# A nanobody against a Flavobacterium P-II protein

The target is a Flavobacterium protein of the P-II family of nitrogen regulators. The site is a largely helical surface, where alanines and larger nonpolar side chains lie among lysines and acidic residues.

Target sequence: MKLILITAISDYQKAIQEVLKKIGVKHYSFHDVHGYTQESQQEIEDNWFGAEIPSTDSVLFHIFLEDTQYDALTEAVQSLNASLDSESKVHVISLKIENHV

Starting nanobody (VHH): ELQLVESGGGLVQAGGSLTVSCAASGSGSNPIAMGWSRQAPGKERELVAEILTSTFKTYADTVKGRFTISRDNAKNTLYLQMNSLKPEDTAMYYCAALGLDRRRLELVDYWGQGTQVTVSG

Structure prediction before any mutation:
Amino acid sequence: MKLILITAISDYQKAIQEVLKKIGVKHYSFHDVHGYTQESQQEIEDNWFGAEIPSTDSVLFHIFLEDTQYDALTEAVQSLNASLDSESKVHVISLKIENHV
Amino acid sequence: ELQLVESGGGLVQAGGSLTVSCAASGSGSNPIAMGWSRQAPGKERELVAEILTSTFKTYADTVKGRFTISRDNAKNTLYLQMNSLKPEDTAMYYCAALGLDRRRLELVDYWGQGTQVTVSG
Repeated sequence: MKLILITAISDYQKAIQEVLKKIGVKHYSFHDVHGYTQESQQEIEDNWFGAEIPSTDSVLFHIFLEDTQYDALTEAVQSLNASLDSESKVHVISLKIENHV
Repeated sequence: ELQLVESGGGLVQAGGSLTVSCAASGSGSNPIAMGWSRQAPGKERELVAEILTSTFKTYADTVKGRFTISRDNAKNTLYLQMNSLKPEDTAMYYCAALGLDRRRLELVDYWGQGTQVTVSG
């Protein structure tokens, strides 16, 4: 069993939920987060008035996944990302679970 | 827009074999999953086979061991090899794909027009 984290901009929340349904994930949680990407140092310096730090409305999913489902999830997300026209992609991170109760 | 066109249906004798094909085309879509469903007269459409990954394939119990689903990514074509055909396999066979609708940012089902398979005898 692995802990899976999925991050993406909020626009992709529904598509991610549909992927999870398709591969048979029955239980997961998600919540809104603020995404941040550091702009280049030149862009920061060109804005000497100290504009607000930009953030992106994003979602973070927490999923406990059996090892046998991981390949299906990663392949489905790769297909989803290939269908997207934007630079903003869905990211999947897997963590081994040391202990749980 | 993802488009699906089936071919290869026809009349076959019981015990025979037939392959149906589905050509997928469209503006760069990569479907998450592809599959075959069938609908016999007076019955609900039922899933026959589905392929999610190169190693993850699902079959209806009624066709296991007789039917093989495969996908040729180079040709963007889905196949269903049907062996040991029975009169009960007579149906309209539909290709289906689950893909991203880029305008809605949702996964939607795409369907072909269907190809008729008739098993006599």

Residues are numbered sequentially along each chain, with no antibody numbering scheme. Nothing here has been assayed: the structures and all effects on binding are a model's predictions.

At the start, the nanobody's CDR1 loop rests I32 on target A76, S79 and L80. CDR2 pairs E50 with target K22, while CDR3 supplies several leucines and forms salt bridges from R102 to target D85 and from E106 to target K14. Each mutant is made from and compared with the baseline, the best design so far.

## L105N + L107K

These two CDR3 mutations have a strongly negative predicted effect. In the baseline, L105 lies against target D11 and Y12, and L107 touches target E18 and hydrogen-bonds to it through the backbone. The mutant cannot be placed reliably on the target. Losing two nonpolar side chains is a plausible cause, though their shares cannot be separated.

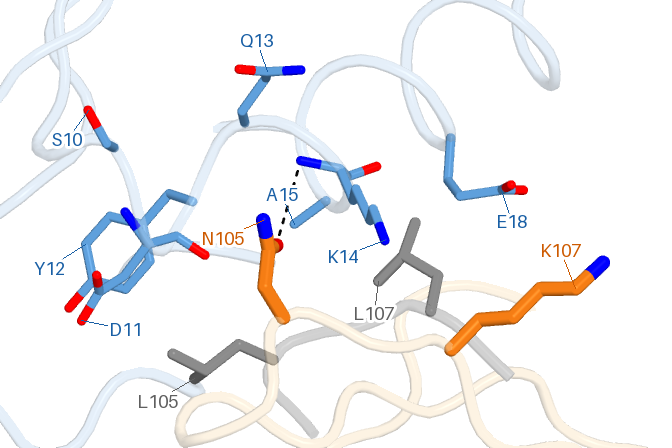
L105N + L107K near target D11, Y12 and E18, with old side chains in gray, new ones in orange and target residues in blue. In every panel, a dashed line is a polar contact in that particular model; the discussion ignores those that don't recur across predictions.

## E106D

Shortening this CDR3 acid makes the modelled interaction weaker. Aspartate still touches target K14 and is no longer close to the like charge of target E18, but the salt bridge to K14 is gone. Nanobody R102 also loses its packing against target D85. Glutamate's extra reach appears to be worth the nearby repulsion.

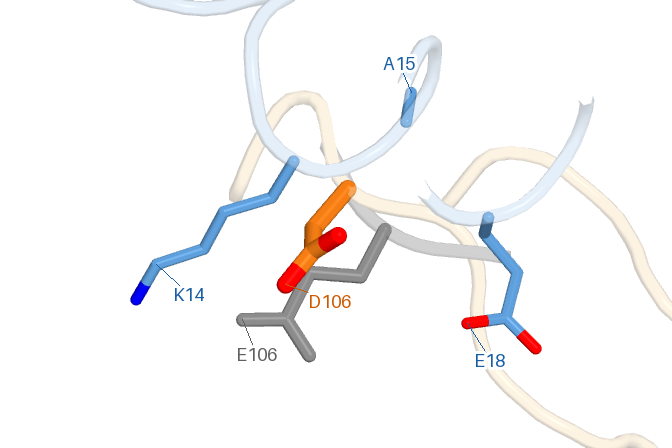
E106D beside target K14, A15 and E18.

## T53H + E106K + L107Y

With one mutation in CDR2 and two in CDR3, the modelled interaction gets much weaker. The original residues meet target A72 and E75 (T53), K14 (E106) and E18 (L107); the mutant has no dependable binding geometry. E106K puts a positive charge where target K14 had an acidic partner, a likely liability, although either new ring could also interfere.

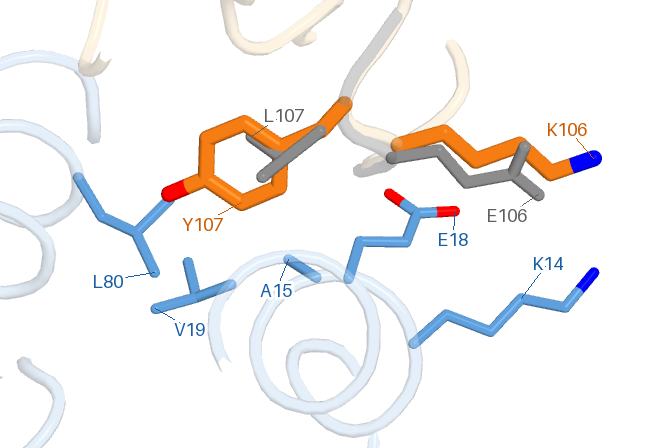
E106K and L107Y, overlaid on the earlier design's pose, near target K14, E18 and V19.

## L100F

An aromatic ring at this CDR3 position has a positive predicted effect, and the mutant becomes the baseline. Leucine touches target L80, S83 and L84. Phenylalanine keeps L80 and L84 and reaches across to target Y12 and A15, while nanobody L105 gives up its contact with Y12. The ring seems to suit a broad nonpolar patch formed by two separate stretches of the target chain.

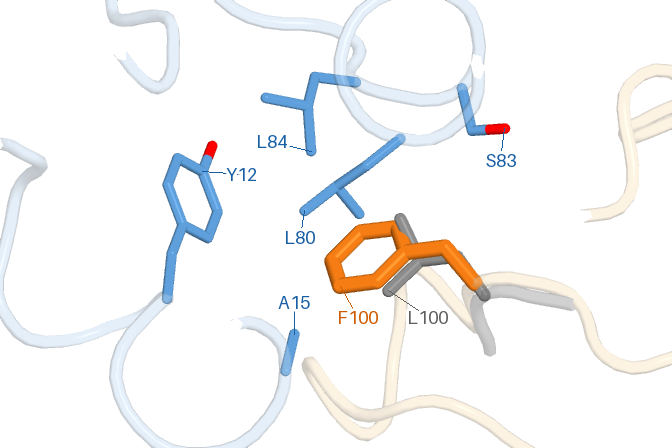
L100F among target Y12, A15, L80 and L84.

## N30P + L52Y

The predicted effect of proline in CDR1 with tyrosine in CDR2 is strongly negative. N30 normally meets target A82, and L52 sits against target K22 and I23. No convincing complex emerges for the mutant. Tyrosine may be too bulky for the leucine's space, but this pair alone cannot assign the blame.

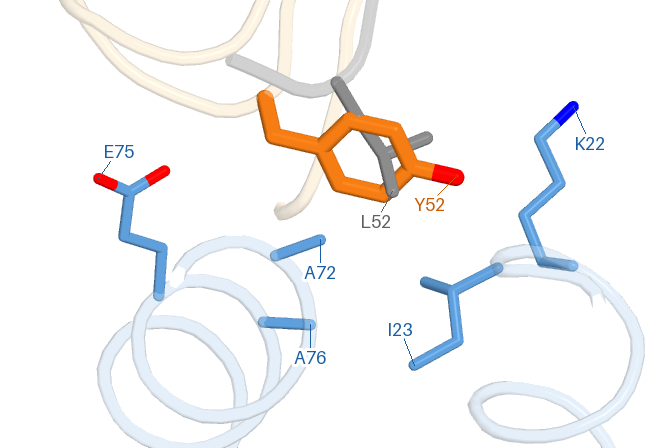
L52Y with target K22, I23, A72 and A76.

## S29G + N30P

Together, these CDR1 mutations are roughly neutral in predicted effect, and neither is kept. S29 has no lasting contact, and glycine only grazes target A82 and S83. Proline retains the contact of N30 with target A82 and adds S79. Its acceptance here points to L52Y as the likelier problem in the previous mutant.

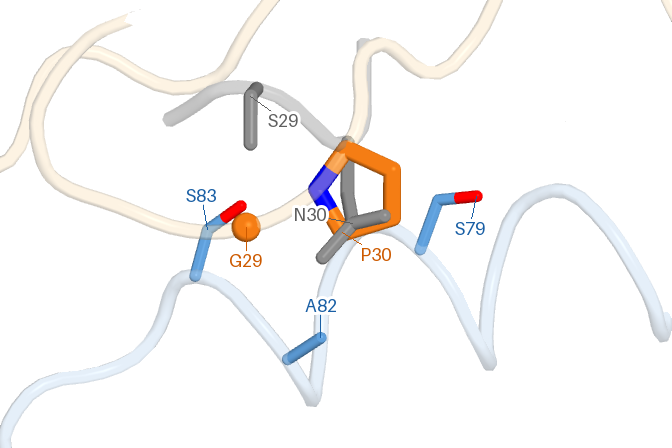
S29G + N30P next to target S79, A82 and S83.

## I32L

Exchanging this CDR1 isoleucine for its isomer weakens the modelled interaction. Isoleucine covers target A76, S79 and L80, whereas leucine holds only A76. Nearby, nanobody N30 trades its packing on target A82 for a backbone hydrogen bond to S79. Since the isomers match in size, the fit probably depends on where the side chain branches.

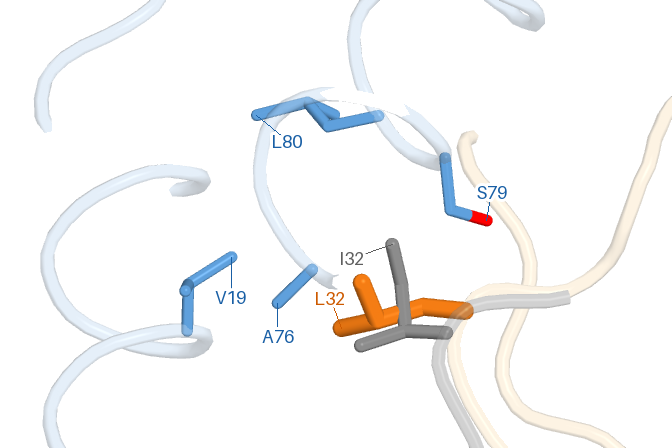
I32L facing target A76, S79 and L80.

## I32F + F56R

This combination of CDR1 and CDR2 mutations has a negative predicted effect. F32 keeps target A76, reaches K22 and I23 and makes a backbone hydrogen bond to S79, but no longer packs against S79 or L80. Where F56 only brushed the target, R56 touches its A72 and hydrogen-bonds to its I23 backbone. The additions apparently fail to offset the lost packing, which includes that of nanobody L107 on target A15.

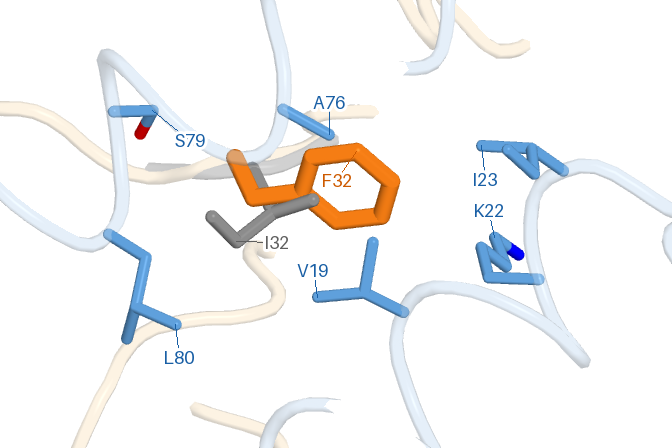
I32F amid target K22, I23, A76, S79 and L80.

## T53G + S54E + F56H

The modelled interaction gets stronger with these three CDR2 mutations, and all enter the baseline. Glycine largely gives up threonine's contact with target E75, but position 54, previously unengaged, now makes a backbone hydrogen bond to that residue. H56 settles against target D71 and A72 and hydrogen-bonds to the A72 backbone.

Nanobody L52 shifts from target K22 to A72, and I32 loses target L80. The loop seems to seat itself better along the helix, though no single mutation can be credited.

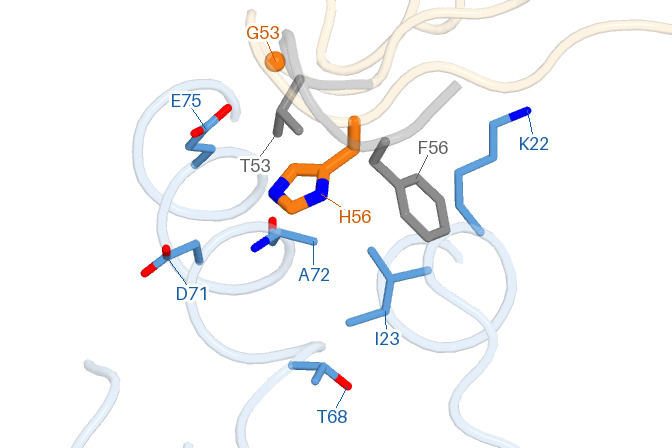
T53G and F56H near target D71, A72 and E75.

## N30P

On its own, the CDR1 proline leaves the modelled interaction essentially unchanged and is not retained. Asparagine's contact with target A82 gives way to a faint touch on S83, while nanobody I32 regains target L80 and L52 picks up target A76. The asparagine side chain appears dispensable.

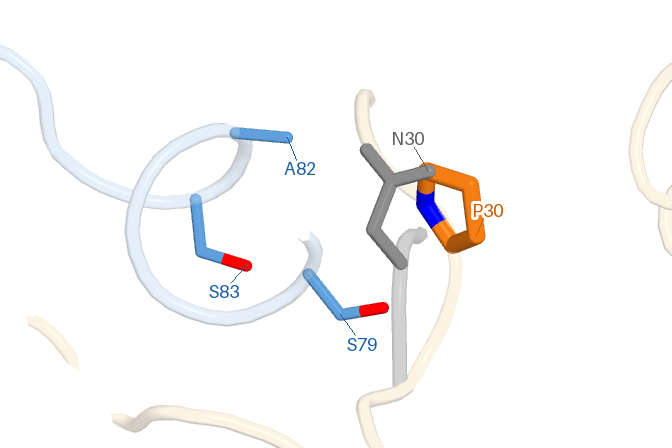
N30P alongside target S79, A82 and S83.

## L52I + L107K

Replacing these leucines in CDR2 and CDR3 makes the modelled interaction far weaker. Position 52 exchanges target I23 and A72 for A76. K107 scarcely reaches target E18, losing both the backbone hydrogen bond and leucine's contact with target V19. Nanobody F100 and E106 lose packing too.

Both mutants containing L107K fare badly, although neither isolates it. Placing a lysine near an acid evidently does not guarantee a salt bridge.

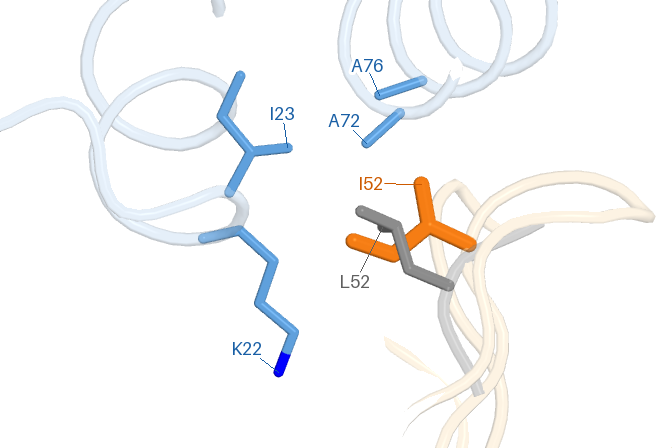
L52I with target I23, A72 and A76.

## T55S + G99V

The predicted effect of this CDR2 and CDR3 pair is positive, and both mutations are carried forward. Serine hydrogen-bonds to target E75 just as threonine does, and position 99 makes no consistent contact before or after. Elsewhere, nanobody I32 gains target L80 and H56 gains target E75. The mutated residues' own contacts do not explain the result; an indirect effect on loop shape is possible.

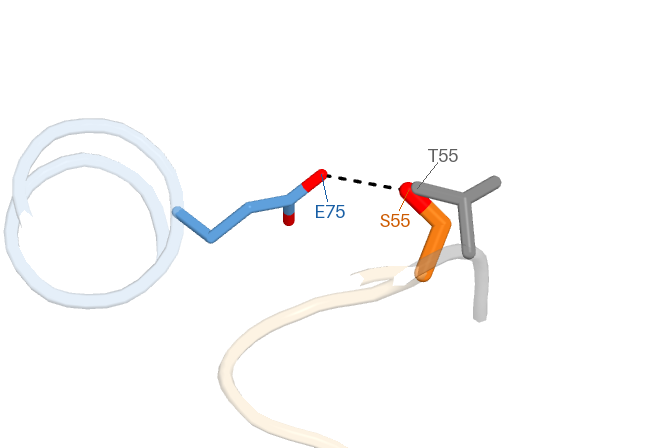
T55S beside target E75, with the old nanobody overlaid on the new pose.

## F100I

Returning this CDR3 position to an aliphatic side chain has a negative predicted effect. Isoleucine touches target L80 and S83 but loses the ring's contacts with Y12, A15 and L84. Nanobody L105 resumes its contact with target Y12. Both leucine and isoleucine thus trail phenylalanine, which supports the idea that spanning the patch matters.

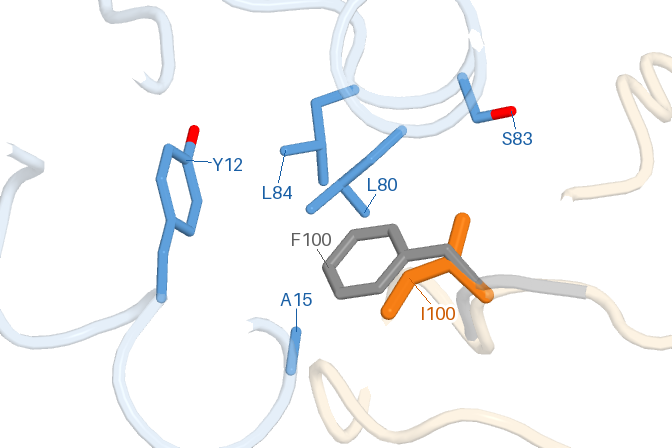
F100I among target Y12, A15, L80, S83 and L84.

## G53L + L107F

With larger side chains at these CDR2 and CDR3 positions, the modelled interaction gets weaker. L53 rests on target E75, which glycine only skims. F107 adds target A15 and L80 to its neighbours but forfeits the backbone hydrogen bond to E18. Meanwhile, nanobody I32 loses target S79 and L80, and L52 loses target A72. The added bulk may win local contacts at the expense of the overall fit.

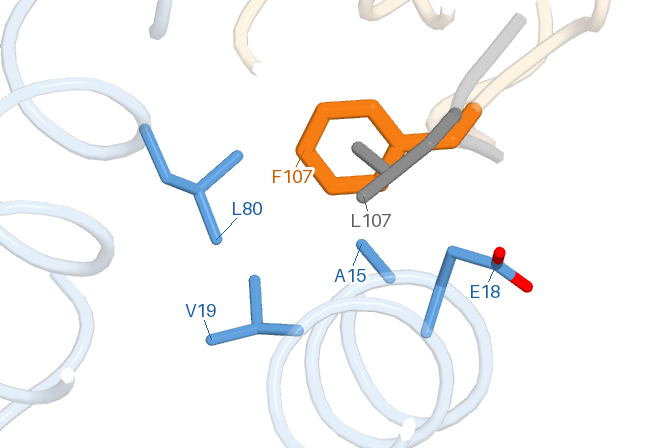
L107F near target A15, E18, V19 and L80.

## L52R

This single CDR2 mutation has a strongly negative predicted effect. Leucine lies on target A72 and A76, and with arginine the model finds no trustworthy arrangement. Two alanine methyl groups offer little to a long, charged side chain, and nearby target K22 may repel it.

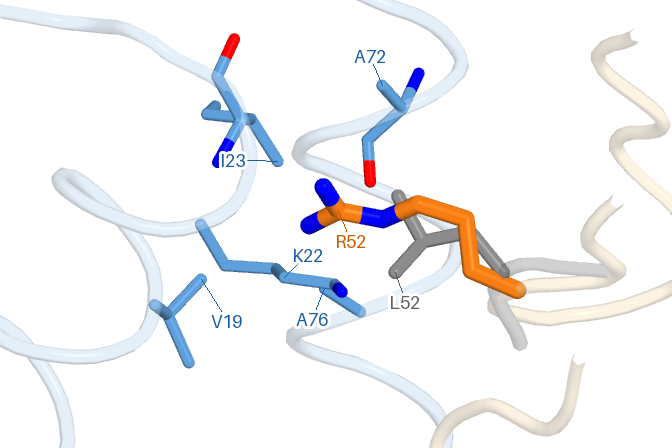
L52R, superposed on the earlier design's pose, near target K22, I23, A72 and A76.

## P31Y + I32Y + E54T

Two tyrosines in CDR1 and a threonine in CDR2 leave the modelled interaction much weaker. In the baseline, P31 lightly touches target S79, I32 covers target A76, S79 and L80, and E54 makes its backbone hydrogen bond to target E75. The mutant's placement is too uncertain to read contacts from. A poor fit at 32 would agree with earlier mutants, but the other mutations may contribute.

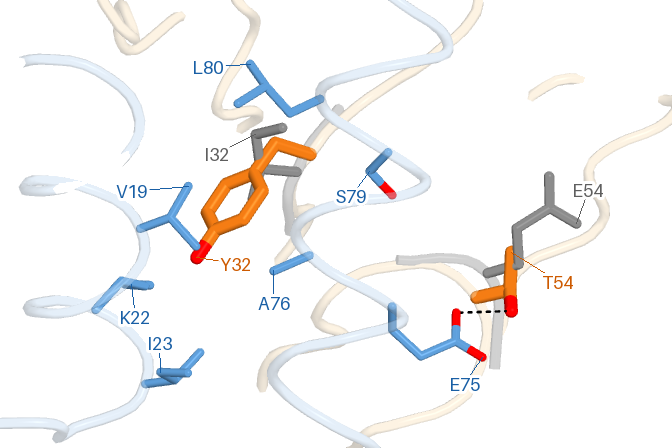
I32Y and E54T with target E75, A76, S79 and L80.

## L52M + R102Y

The predicted effect is negative for methionine in CDR2 combined with tyrosine in CDR3. M52 keeps leucine's contacts with target A72 and A76 and extends to K22 and I23. Y102 makes only glancing contact with target S83 and D85, where arginine had a salt bridge to D85. The lost charge pair is the more obvious cost, though it is not tested alone.

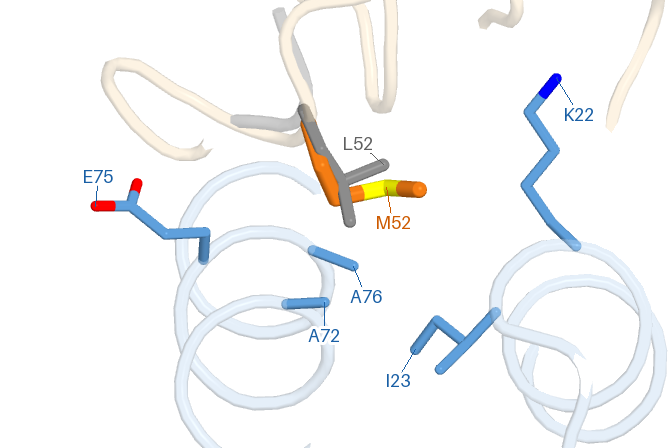
L52M between target K22, I23, A72 and A76.

## I32G + L52Y

The modelled interaction gets far weaker with this CDR1 and CDR2 pair. Both original side chains meet target A76, with I32 also covering target S79 and L80, and L52 target A72. The mutant yields no reliable complex. Glycine removes one side chain and tyrosine enlarges the other, which probably disrupts their shared fit on the helix.

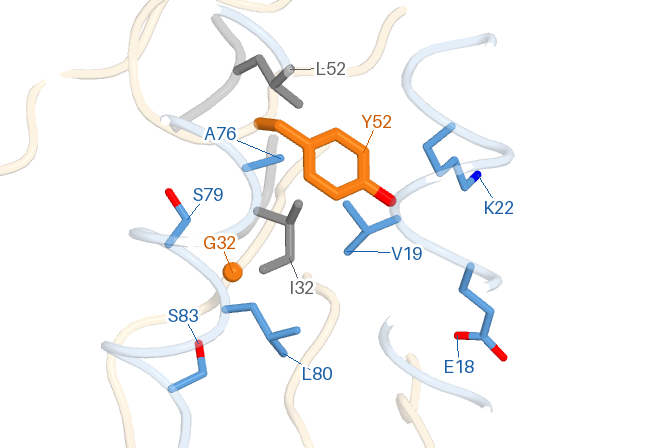
I32G + L52Y near target K22, A76, S79 and L80.

## The resulting design

The best design overall carries T53G + S54E + T55S + F56H + G99V + L100F. Its modelled interaction is much stronger than that of the starting nanobody, and confidence in the predicted interface is moderate.

Final sequence: ELQLVESGGGLVQAGGSLTVSCAASGSGSNPIAMGWSRQAPGKERELVAEILGESHKTYADTVKGRFTISRDNAKNTLYLQMNSLKPEDTAMYYCAALVFDRRRLELVDYWGQGTQVTVSG

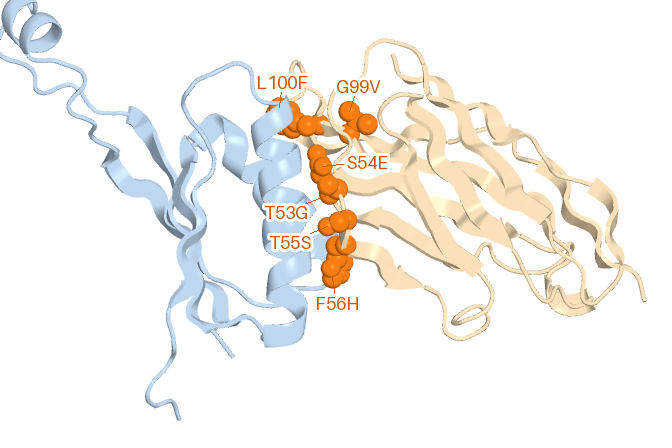
The whole final complex, with the target in pale blue, the nanobody in pale orange and side chains that differ from the start as orange spheres.

## What this target wants from a binder

The predictions favor a closely fitted nonpolar core. On the nanobody, that means phenylalanine at 100 to span target Y12, A15, L80 and L84; isoleucine at 32 for target A76, S79 and L80; and leucine at 52 over target A72 and A76. Leucine also appears to suit 107, with its backbone hydrogen bond to target E18, although that position is only mutated in combinations.

Around this core, the favored design keeps salt bridges from E106 to target K14, from R102 to target D85 and from E50, which is never varied, to target K22. In CDR2, the predictions favor G53, E54, S55 and H56 as a group, lying along target A72 and E75 and hydrogen-bonding to the latter. Nanobody position 30 accepts proline without benefit.

The predictions argue against arginine at 52, leucine at 32, a smaller aliphatic residue at 100 and a shorter acid at 106. With less certainty, they also disfavor aromatic rings at 32, 52 and 107, and lysine at 107. New contacts seem to be a poor trade here when they come with the loss of a salt bridge or of the hydrogen bond to target E18.